# Reading a minibinder's interface with a bacterial peroxiredoxin

The target is a bacterial protein annotated as a predicted peroxiredoxin: MENSVQKLAIVSSRGHDDERATVAWTIANAGVASGQQVTMFLVSSAIDTVRKGAADNVRMNPFDPPMGELIATFLENGGRILACPPCAKVRGYTETDLVDGVEIVGSPALHALIKDGAATLSF

The starting design is a 69-residue minibinder: GNARYERMARAVLKKYLPGMKESDKVVAKVQTYIAIFAAAGFSSEAAIDRAEKKLAKSKRFQRTLRKLN

The predicted pose of the binder on its target:
Amino acid sequence: MENSVQKLAIVSSRGHDDERATVAWTIANAGVASGQQVTMFLVSSAIDTVRKGAADNVRMNPFDPPMGELIATFLENGGRILACPPCAKVRGYTETDLVDGVEIVGSPALHALIKDGAATLSF
Amino acid sequence: GNARYERMARAVLKKYLPGMKESDKVVAKVQTYIAIFAAAGFSSEAAIDRAEKKLAKSKRFQRTLRKLN
């Protein structure tokens, strides 16, 4: 009763060719819509989903909304996206290559969220 | 399934903006909110209601609609 906001940290590793990435973005959005403070921490292939333009027309099945809309909606509603720096470096991405609002920030930010009581999910 | 959410999104747009030409981007934004609230566990009717309320408050969405008119 004393905690007013549930924190959720999601570690996602799947690229935009994997349905599980769509699941991760959908769960992240539902968490924000339910009043949770949600952070997506992107590693490995998941960083590709937030390169500008990459997910704009990605639908893992014909009934899903575009992944780019899931990502944009997450940010619009106050979700936070962190991208792993070595994963970005290997791909040659800087922040200007990524969707506006994505921060290239290392795992200490994730560790701080967990220390602050965030529940964790991974994909 | 989710084809119903696209039809629902178009019905919502007709309600808000009768006579307005739809665009794929506007339909996708409405579909996205319906899908998110459905994933949060709301029934189809409740998900639509919540999507309508959220979109009515969204200045970005309202600016997008004005550009289409």
């Amino acid at each position: 009763m004393e905690n007013s906001v549930q924190k959720l940290a999601i570690v996602s590793s799947r690229g935009h060719d994997d349905e599980r990435a769509t699941v991760a973005w959908t769960i992240a959005n539902a968490g924000v819509a339910s009043g949770q403070q949600v952070t997506m921490f992107l590693v490995s292939s998941a960083i590709d989903t937030v390169r500008k333009g990459a997910a704009d027309n990605v639908r893992m099945n014909p009934f899903d909304p575009p992944m780019g809309e899931l990502i944009a909606t997450f940010l619009e509603n106050g979700g936070r996206i962190l991208a792993c720096p070595p994963c970005a470096k290997v791909r040659g991405y800087t922040e200007t290559d990524l969707v506006d609002g994505v921060e290239i920030v290392g795992s200490p930010a994730l560790h701080a969220l967990i220390k602050d009581g965030a529940a964790t999910l991974s994909f | 399934g989710n084809a119903r959410y696209e039809r629902m999104a178009r019905a919502v747009l007709k309600k808000y903006l009768p006579g307005m030409k739809e665009s794929d981007k506007v339909v996708a934004k409405v579909q996205t909110y319906i899908a998110i609230f459905a994933a949060a566990g709301f029934s189809s009717e409740a998900a639509i209601d919540r999507a309508e309320k959220k979109l009515a408050k969204s200045k970005r969405f309202q600016r997008t609609l004005r550009k289409l008119n």

The target site spans two helical stretches, Thr26 to Ser34 and Glu69 to Asn77, along with loop residues Asp64, Pro65 and Val99 to Gly101. Every structure here, and every gain, loss or neutral effect, is a computational estimate rather than a measurement. All edits are to the binder, each made on the best design so far.

## 1. Thr32→Ile

What happens when Thr32, in helix 2, becomes isoleucine? The edit is predicted to impair binding. Neither the starting design nor the variant can be placed reliably on the target, so no contact explains the drop.

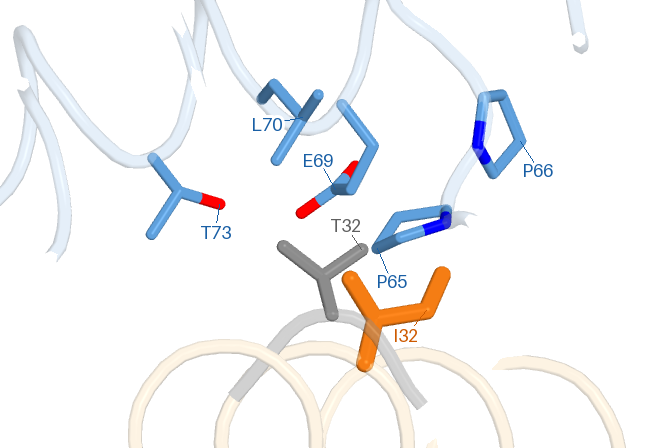
Thr32→Ile with target Pro65, Glu69, Leu70 and Thr73; close-ups show the old side chain in gray, the new in orange and target residues in blue. In every panel, a dashed line is a polar contact in that particular model; the text goes by what most predictions agree on, which may be fewer bonds.

## 2. Asn2→Asp

Does a negative charge at the start of helix 1 matter? Predicted binding is about the same. Aspartate keeps asparagine's shape, the binder's placement remains uncertain, and Asn2 stays.

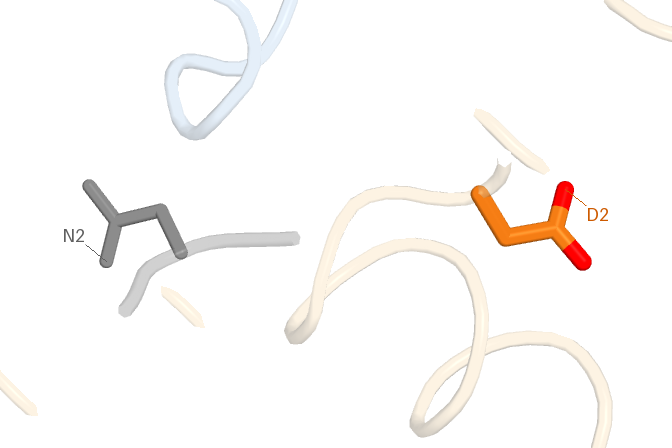
Asn2→Asp, with no target residue near enough to draw.

## 3. Ala40→Gln

How does a longer, polar side chain fare at Ala40 in helix 2? It scores below the starting design. Glutamine needs much more room than alanine, but without a dependable pose we cannot say whether crowding is responsible.

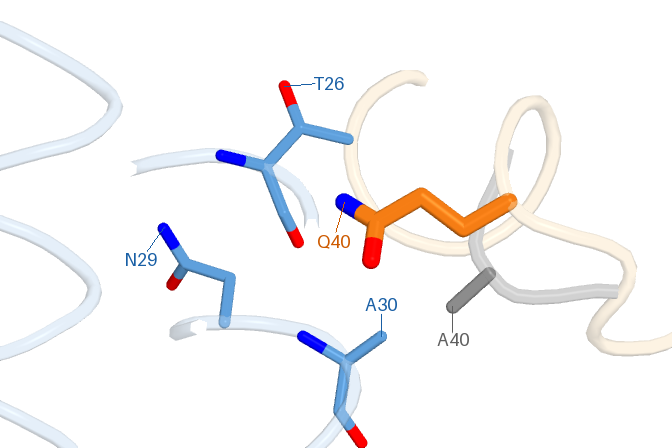
Ala40→Gln with target Thr26, Asn29 and Ala30.

## 4. Ala40→Arg

What about arginine at the same position? This is predicted to weaken binding too. Added length and positive charge bring no settled pose, leaving the cause open.

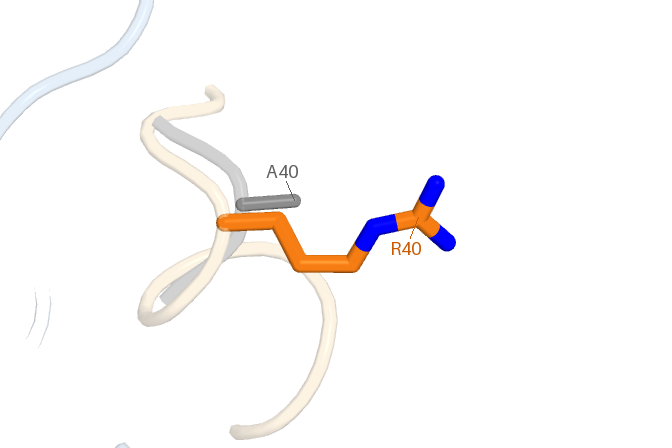
Ala40→Arg, with no target residue near enough to draw.

## 5. Phe37→Ala

What follows from trimming Phe37, in helix 2, to alanine? The edit is predicted to be damaging. It removes a broad nonpolar surface, though neither version docks clearly enough to show what that surface does.

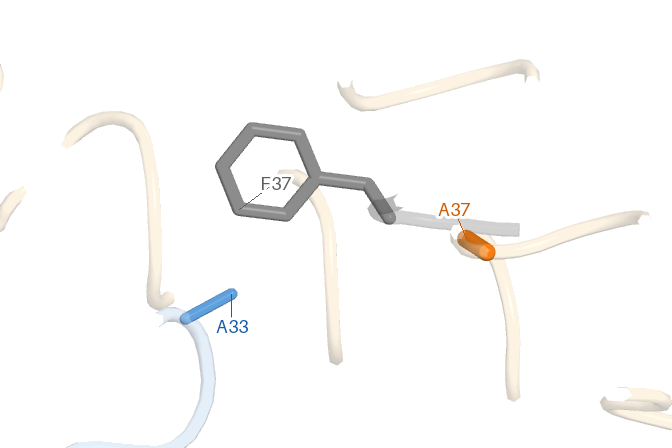
Phe37→Ala with target Ala33.

## 6. Gln31→Trp

How does tryptophan compare with Gln31 in helix 2? It is predicted to be tolerated, with no real gain. The large ring leaves the pose unresolved, and the starting design stands.

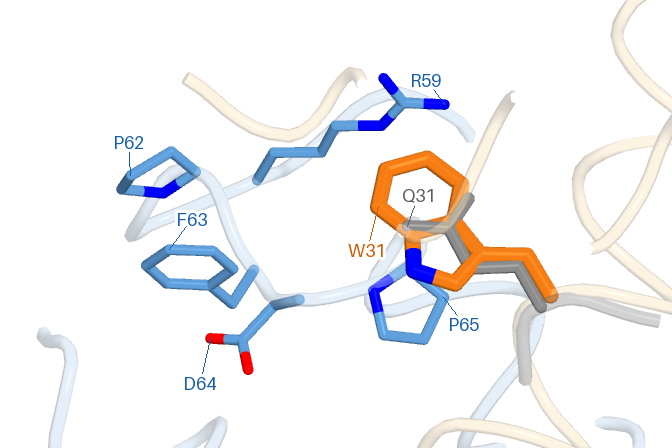
Gln31→Trp with target Arg59, Pro62, Phe63, Asp64 and Pro65.

## 7. Ala39→Asn

What does asparagine do in place of Ala39 in helix 2? The modelled interface improves, and this becomes the best design so far.

The binder now takes up a credible pose, with Asn39 hydrogen-bonding to the backbone of target Phe63. Alanine's methyl group cannot make such a bond, so the amide may help fix the helix against this target loop.

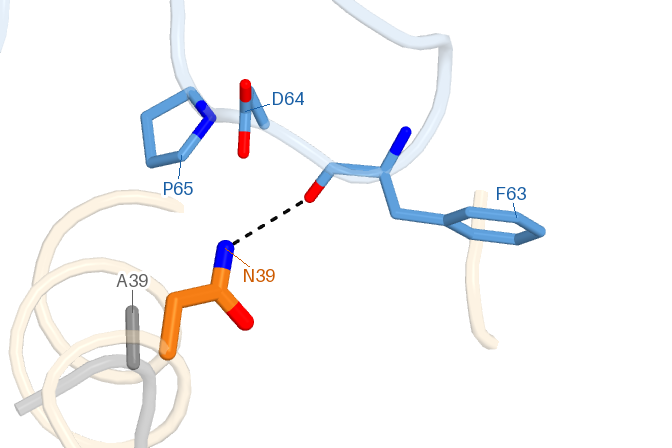
Ala39→Asn with target Phe63, Asp64 and Pro65.

## 8. Thr32→Val

With Asn39 in place, how does valine fare at binder position 32? It scores far below the best design so far. Thr32 rests against target Glu69, whereas the variant has no reliable pose. Valine is nearly the same shape but has a methyl where threonine has a hydroxyl, suggesting that polarity matters beside this acidic residue.

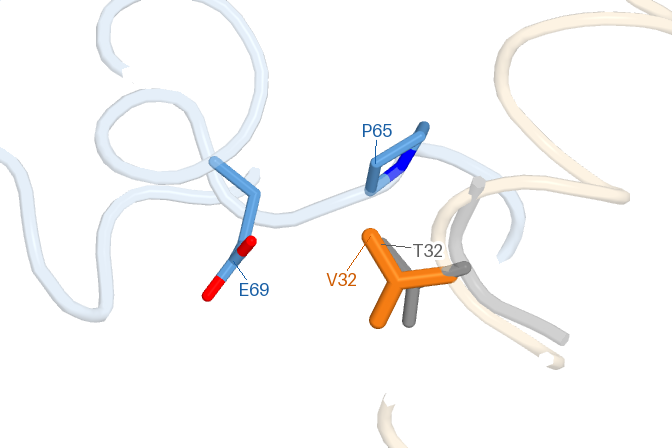
Thr32→Val with target Pro65 and Glu69.

## 9. Lys54→Asn

What if Lys54, in helix 3, becomes asparagine? Binding is predicted to weaken. The lysine lies against target Glu76 and hydrogen-bonds to target Asn77; after the edit, the pose is uncertain. Asparagine can also donate hydrogen bonds, but it probably lacks the reach, and it gives up a positive charge near an acidic surface.

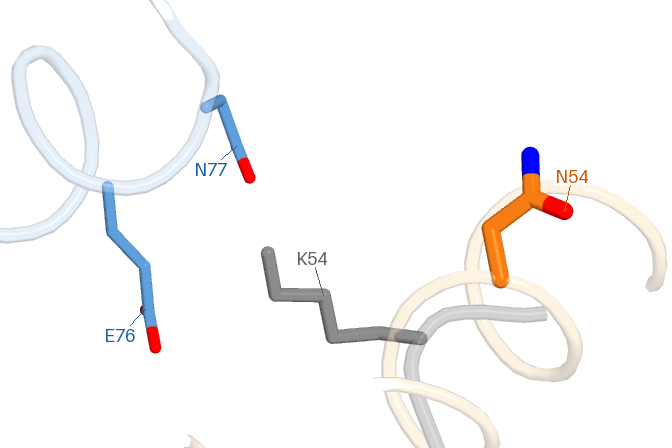
Lys54→Asn with target Glu76 and Asn77.

## 10. Phe42→Leu

How does leucine compare with Phe42, in the loop after helix 2? The modelled interface deteriorates sharply. Phe42 covers target Ala30 and Ala33, while the leucine variant cannot be placed with confidence. Alanines leave a shallow nonpolar surface, which a flat ring may cover better than a smaller, branched side chain.

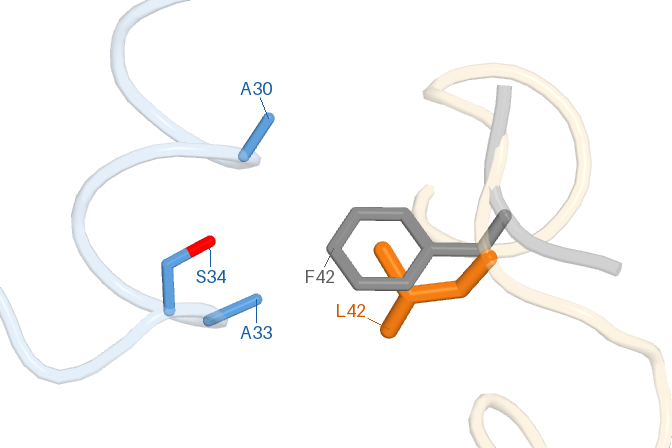
Phe42→Leu with target Ala30, Ala33 and Ser34.

## 11. Phe61→Tyr

Does adding a hydroxyl to Phe61, in helix 4, change anything? The variant scores about level with the best design so far. Either ring just grazes target Glu76, and the hydroxyl finds no new partner on the target. Phe61 stays.

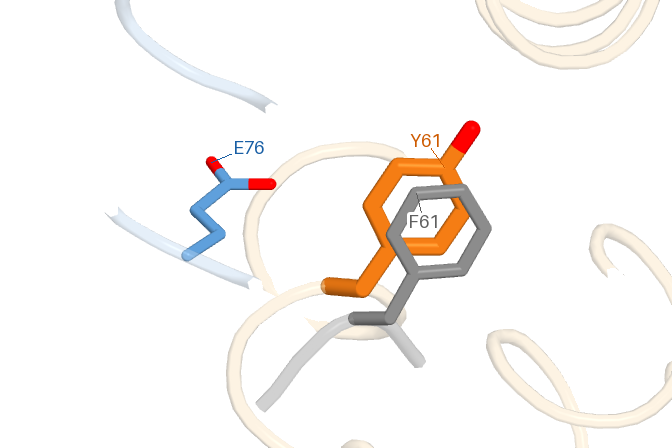
Phe61→Tyr with target Glu76.

## 12. Phe61→Leu

And leucine at that position? It is predicted to impair binding severely, and the pose becomes unreliable. Phenylalanine's faint contact with target Glu76 hardly explains so large an effect. Since tyrosine is tolerated, an aromatic ring may be supporting the binder's own structure.

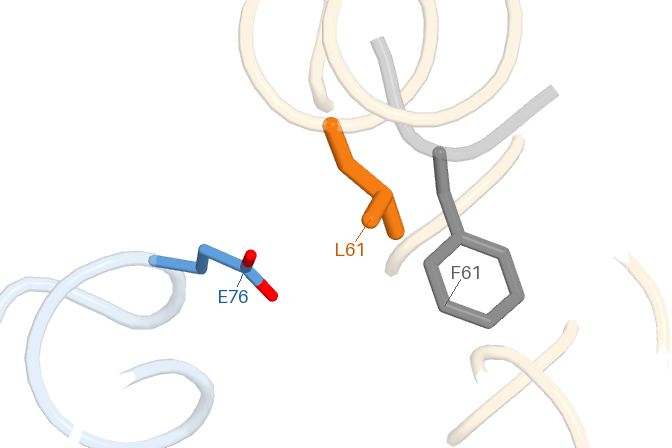
Phe61→Leu with target Glu76.

## 13. Ala40→Ser

What does serine do at binder position 40? It scores below the best design so far. Ala40 lightly brushes target Thr26 and Ala30, and the variant has no clear placement. Glutamine, arginine and serine have all done worse here. Serine is small, so bulk cannot be the whole reason; the position may prefer a nonpolar side chain.

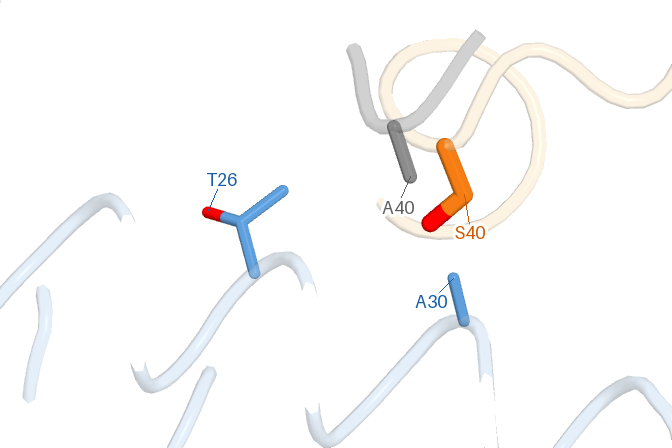
Ala40→Ser with target Thr26 and Ala30.

## 14. Tyr33→Arg

What happens when Tyr33, in helix 2, becomes arginine? The edit is predicted to strengthen binding greatly and is carried forward.

Tyrosine packs against target Thr73 and hydrogen-bonds to target Asn77. Arginine keeps that packing, hydrogen-bonds to Thr73 instead, and forms salt bridges with target Glu69 and Glu76. These glutamates flank Thr73 on one face of the helix, so a long, positive side chain can reach both, which plausibly explains the gain.

Other contacts shift too. Binder Ala40 settles against target Ala30, binder Leu55 against target Glu76, and binder Ser58 hydrogen-bonds to that glutamate's backbone. Meanwhile, binder Arg50 loses its packing and backbone hydrogen bond with target Ala33, and binder Lys54 no longer leans on Glu76.

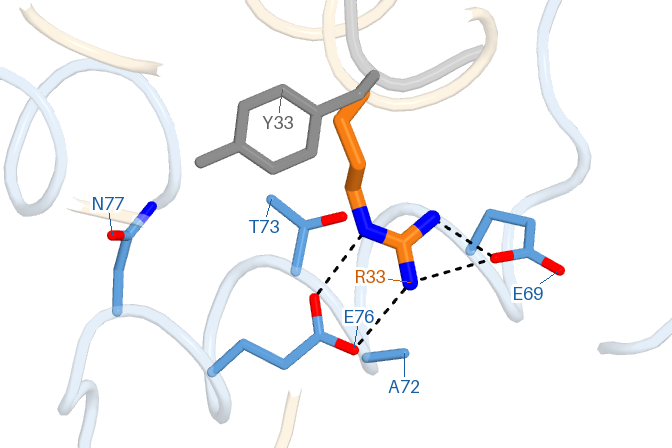
Tyr33→Arg with target Glu69, Ala72, Thr73, Glu76 and Asn77.

## 15. Lys29→His

How does histidine fare in place of Lys29 in helix 2? It is predicted to be very damaging. Lysine's salt bridge with target Glu69 gives way to a histidine hydrogen bond with target Glu76. Binder Thr32 gains packing against target Pro65, and binder Leu55 against target Asn77, but these apparently do not compensate. Shorter and mostly uncharged at neutral pH, histidine is likely a poorer partner for a carboxylate.

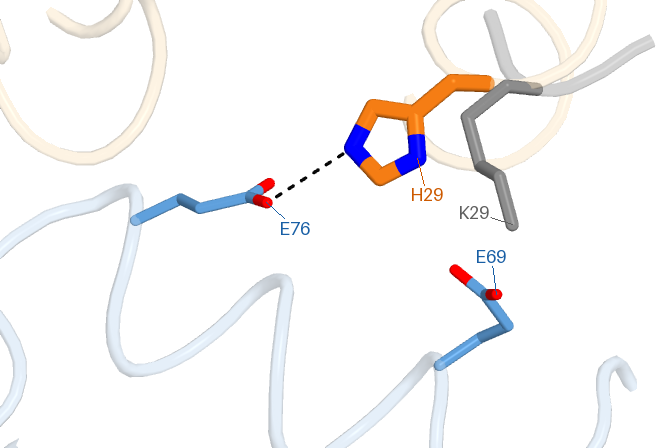
Lys29→His with target Glu69 and Glu76.

## 16. Phe37→Glu

What about glutamate at binder position 37? The variant scores far below the best design so far. Phe37 sits against target Ala33 and Thr73, bridging the site's helices; with glutamate, no dependable pose remains. Alanine also did worse here, so losing the ring may be the shared cause, with negative charge a further liability near the target's glutamates.

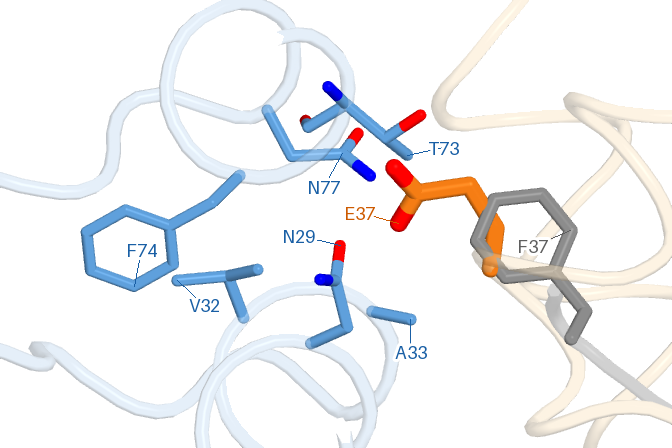
Phe37→Glu with target Asn29, Val32, Ala33, Thr73, Phe74 and Asn77.

## 17. Lys54→His

What does histidine do at binder position 54? The modelled interface deteriorates badly. By this stage, Lys54 hydrogen-bonds to the backbone of target Val32, while the variant's placement is uncertain. Like asparagine, histidine has less reach than lysine and lacks its steady charge; either loss could matter.

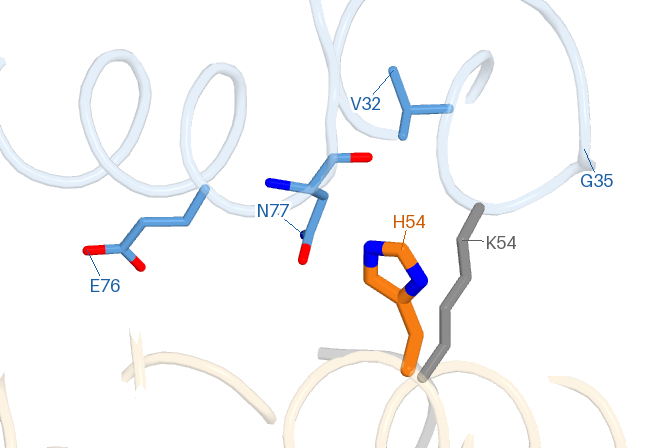
Lys54→His with target Val32, Gly35, Glu76 and Asn77.

## 18. Ile36→Val

What follows from shortening Ile36, in helix 2, to valine? This is predicted to improve binding, and the edit is kept.

Isoleucine packs against target Asn29, Pro65, Glu69, Leu70 and Thr73. Valine retains all of these except Glu69, and binder Asn39 gains a hydrogen bond to target Asp64. The smaller side chain may let the helix seat more comfortably while still covering the nonpolar patch.

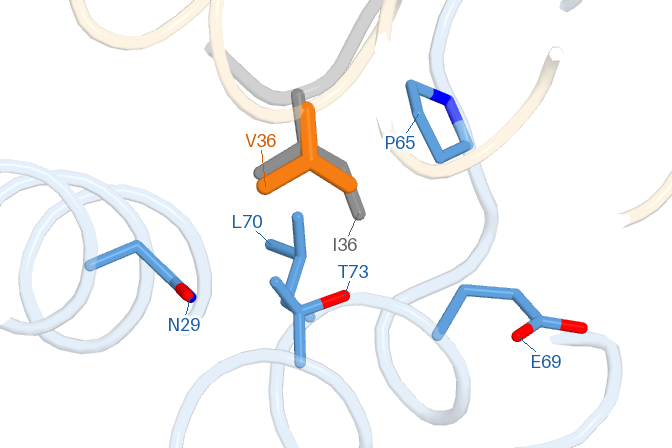
Ile36→Val with target Asn29, Pro65, Glu69, Leu70 and Thr73.

## 19. Thr32→Ile

How does isoleucine fare at binder position 32 now that its neighbours have changed? It is predicted to weaken binding greatly. Thr32 only skims target Pro65 and Glu69, yet the variant has no trustworthy pose. Such light contacts do not explain the size of the loss. Both isoleucine and valine remove the hydroxyl, which again suggests a role for polarity.

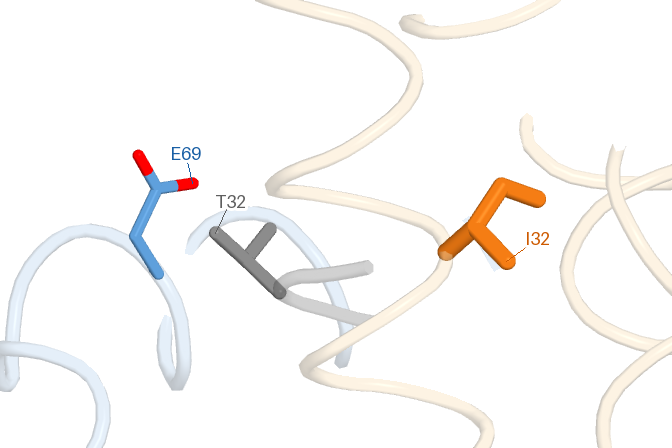
Thr32→Ile with target Glu69.

## What this target asks of a binder

The overall best design combines Ala39→Asn, Tyr33→Arg and Ile36→Val. It scores far above the start and has a confidently predicted interface.

Its sequence is: GNARYERMARAVLKKYLPGMKESDKVVAKVQTRIAVFANAGFSSEAAIDRAEKKLAKSKRFQRTLRKLN

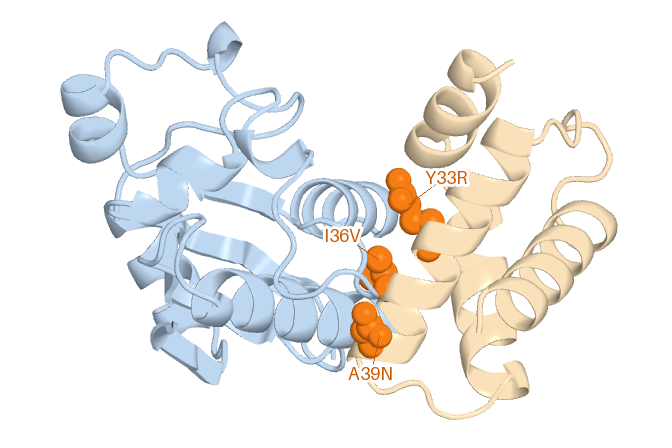
The final complex, with the target in pale blue, the binder in pale orange and side chains that differ from the start as orange spheres.

Binder helix 2 carries the core of the interface. The predictions favor long, positive side chains facing the acidic target helix: Lys29 for target Glu69, and Arg33 for both Glu69 and Glu76. They also favor a compact, nonpolar Val36 against target Pro65 and Leu70, and a hydrogen-bonding Asn39 at the target loop around Asp64.

For the patch at target Ala30 and Ala33, they favor the binder's aromatic Phe37 and Phe42 and its small Ala40. Farther along, they favor Lys54, reaching the backbone of target Val32, and an aromatic ring at binder position 61. Binder Leu55, Ser58, Arg60, Phe61 and Thr64 gather around target Glu76, with Arg60 also reaching target Leu75 and the Asp100 backbone, although of these only Phe61 is varied in the trials.

The predictions argue against shorter, neutral replacements for binder Lys29 and Lys54, loss of the rings at 37, 42 and 61, polar side chains at 40, and valine or isoleucine in place of Thr32, however light its contact appears.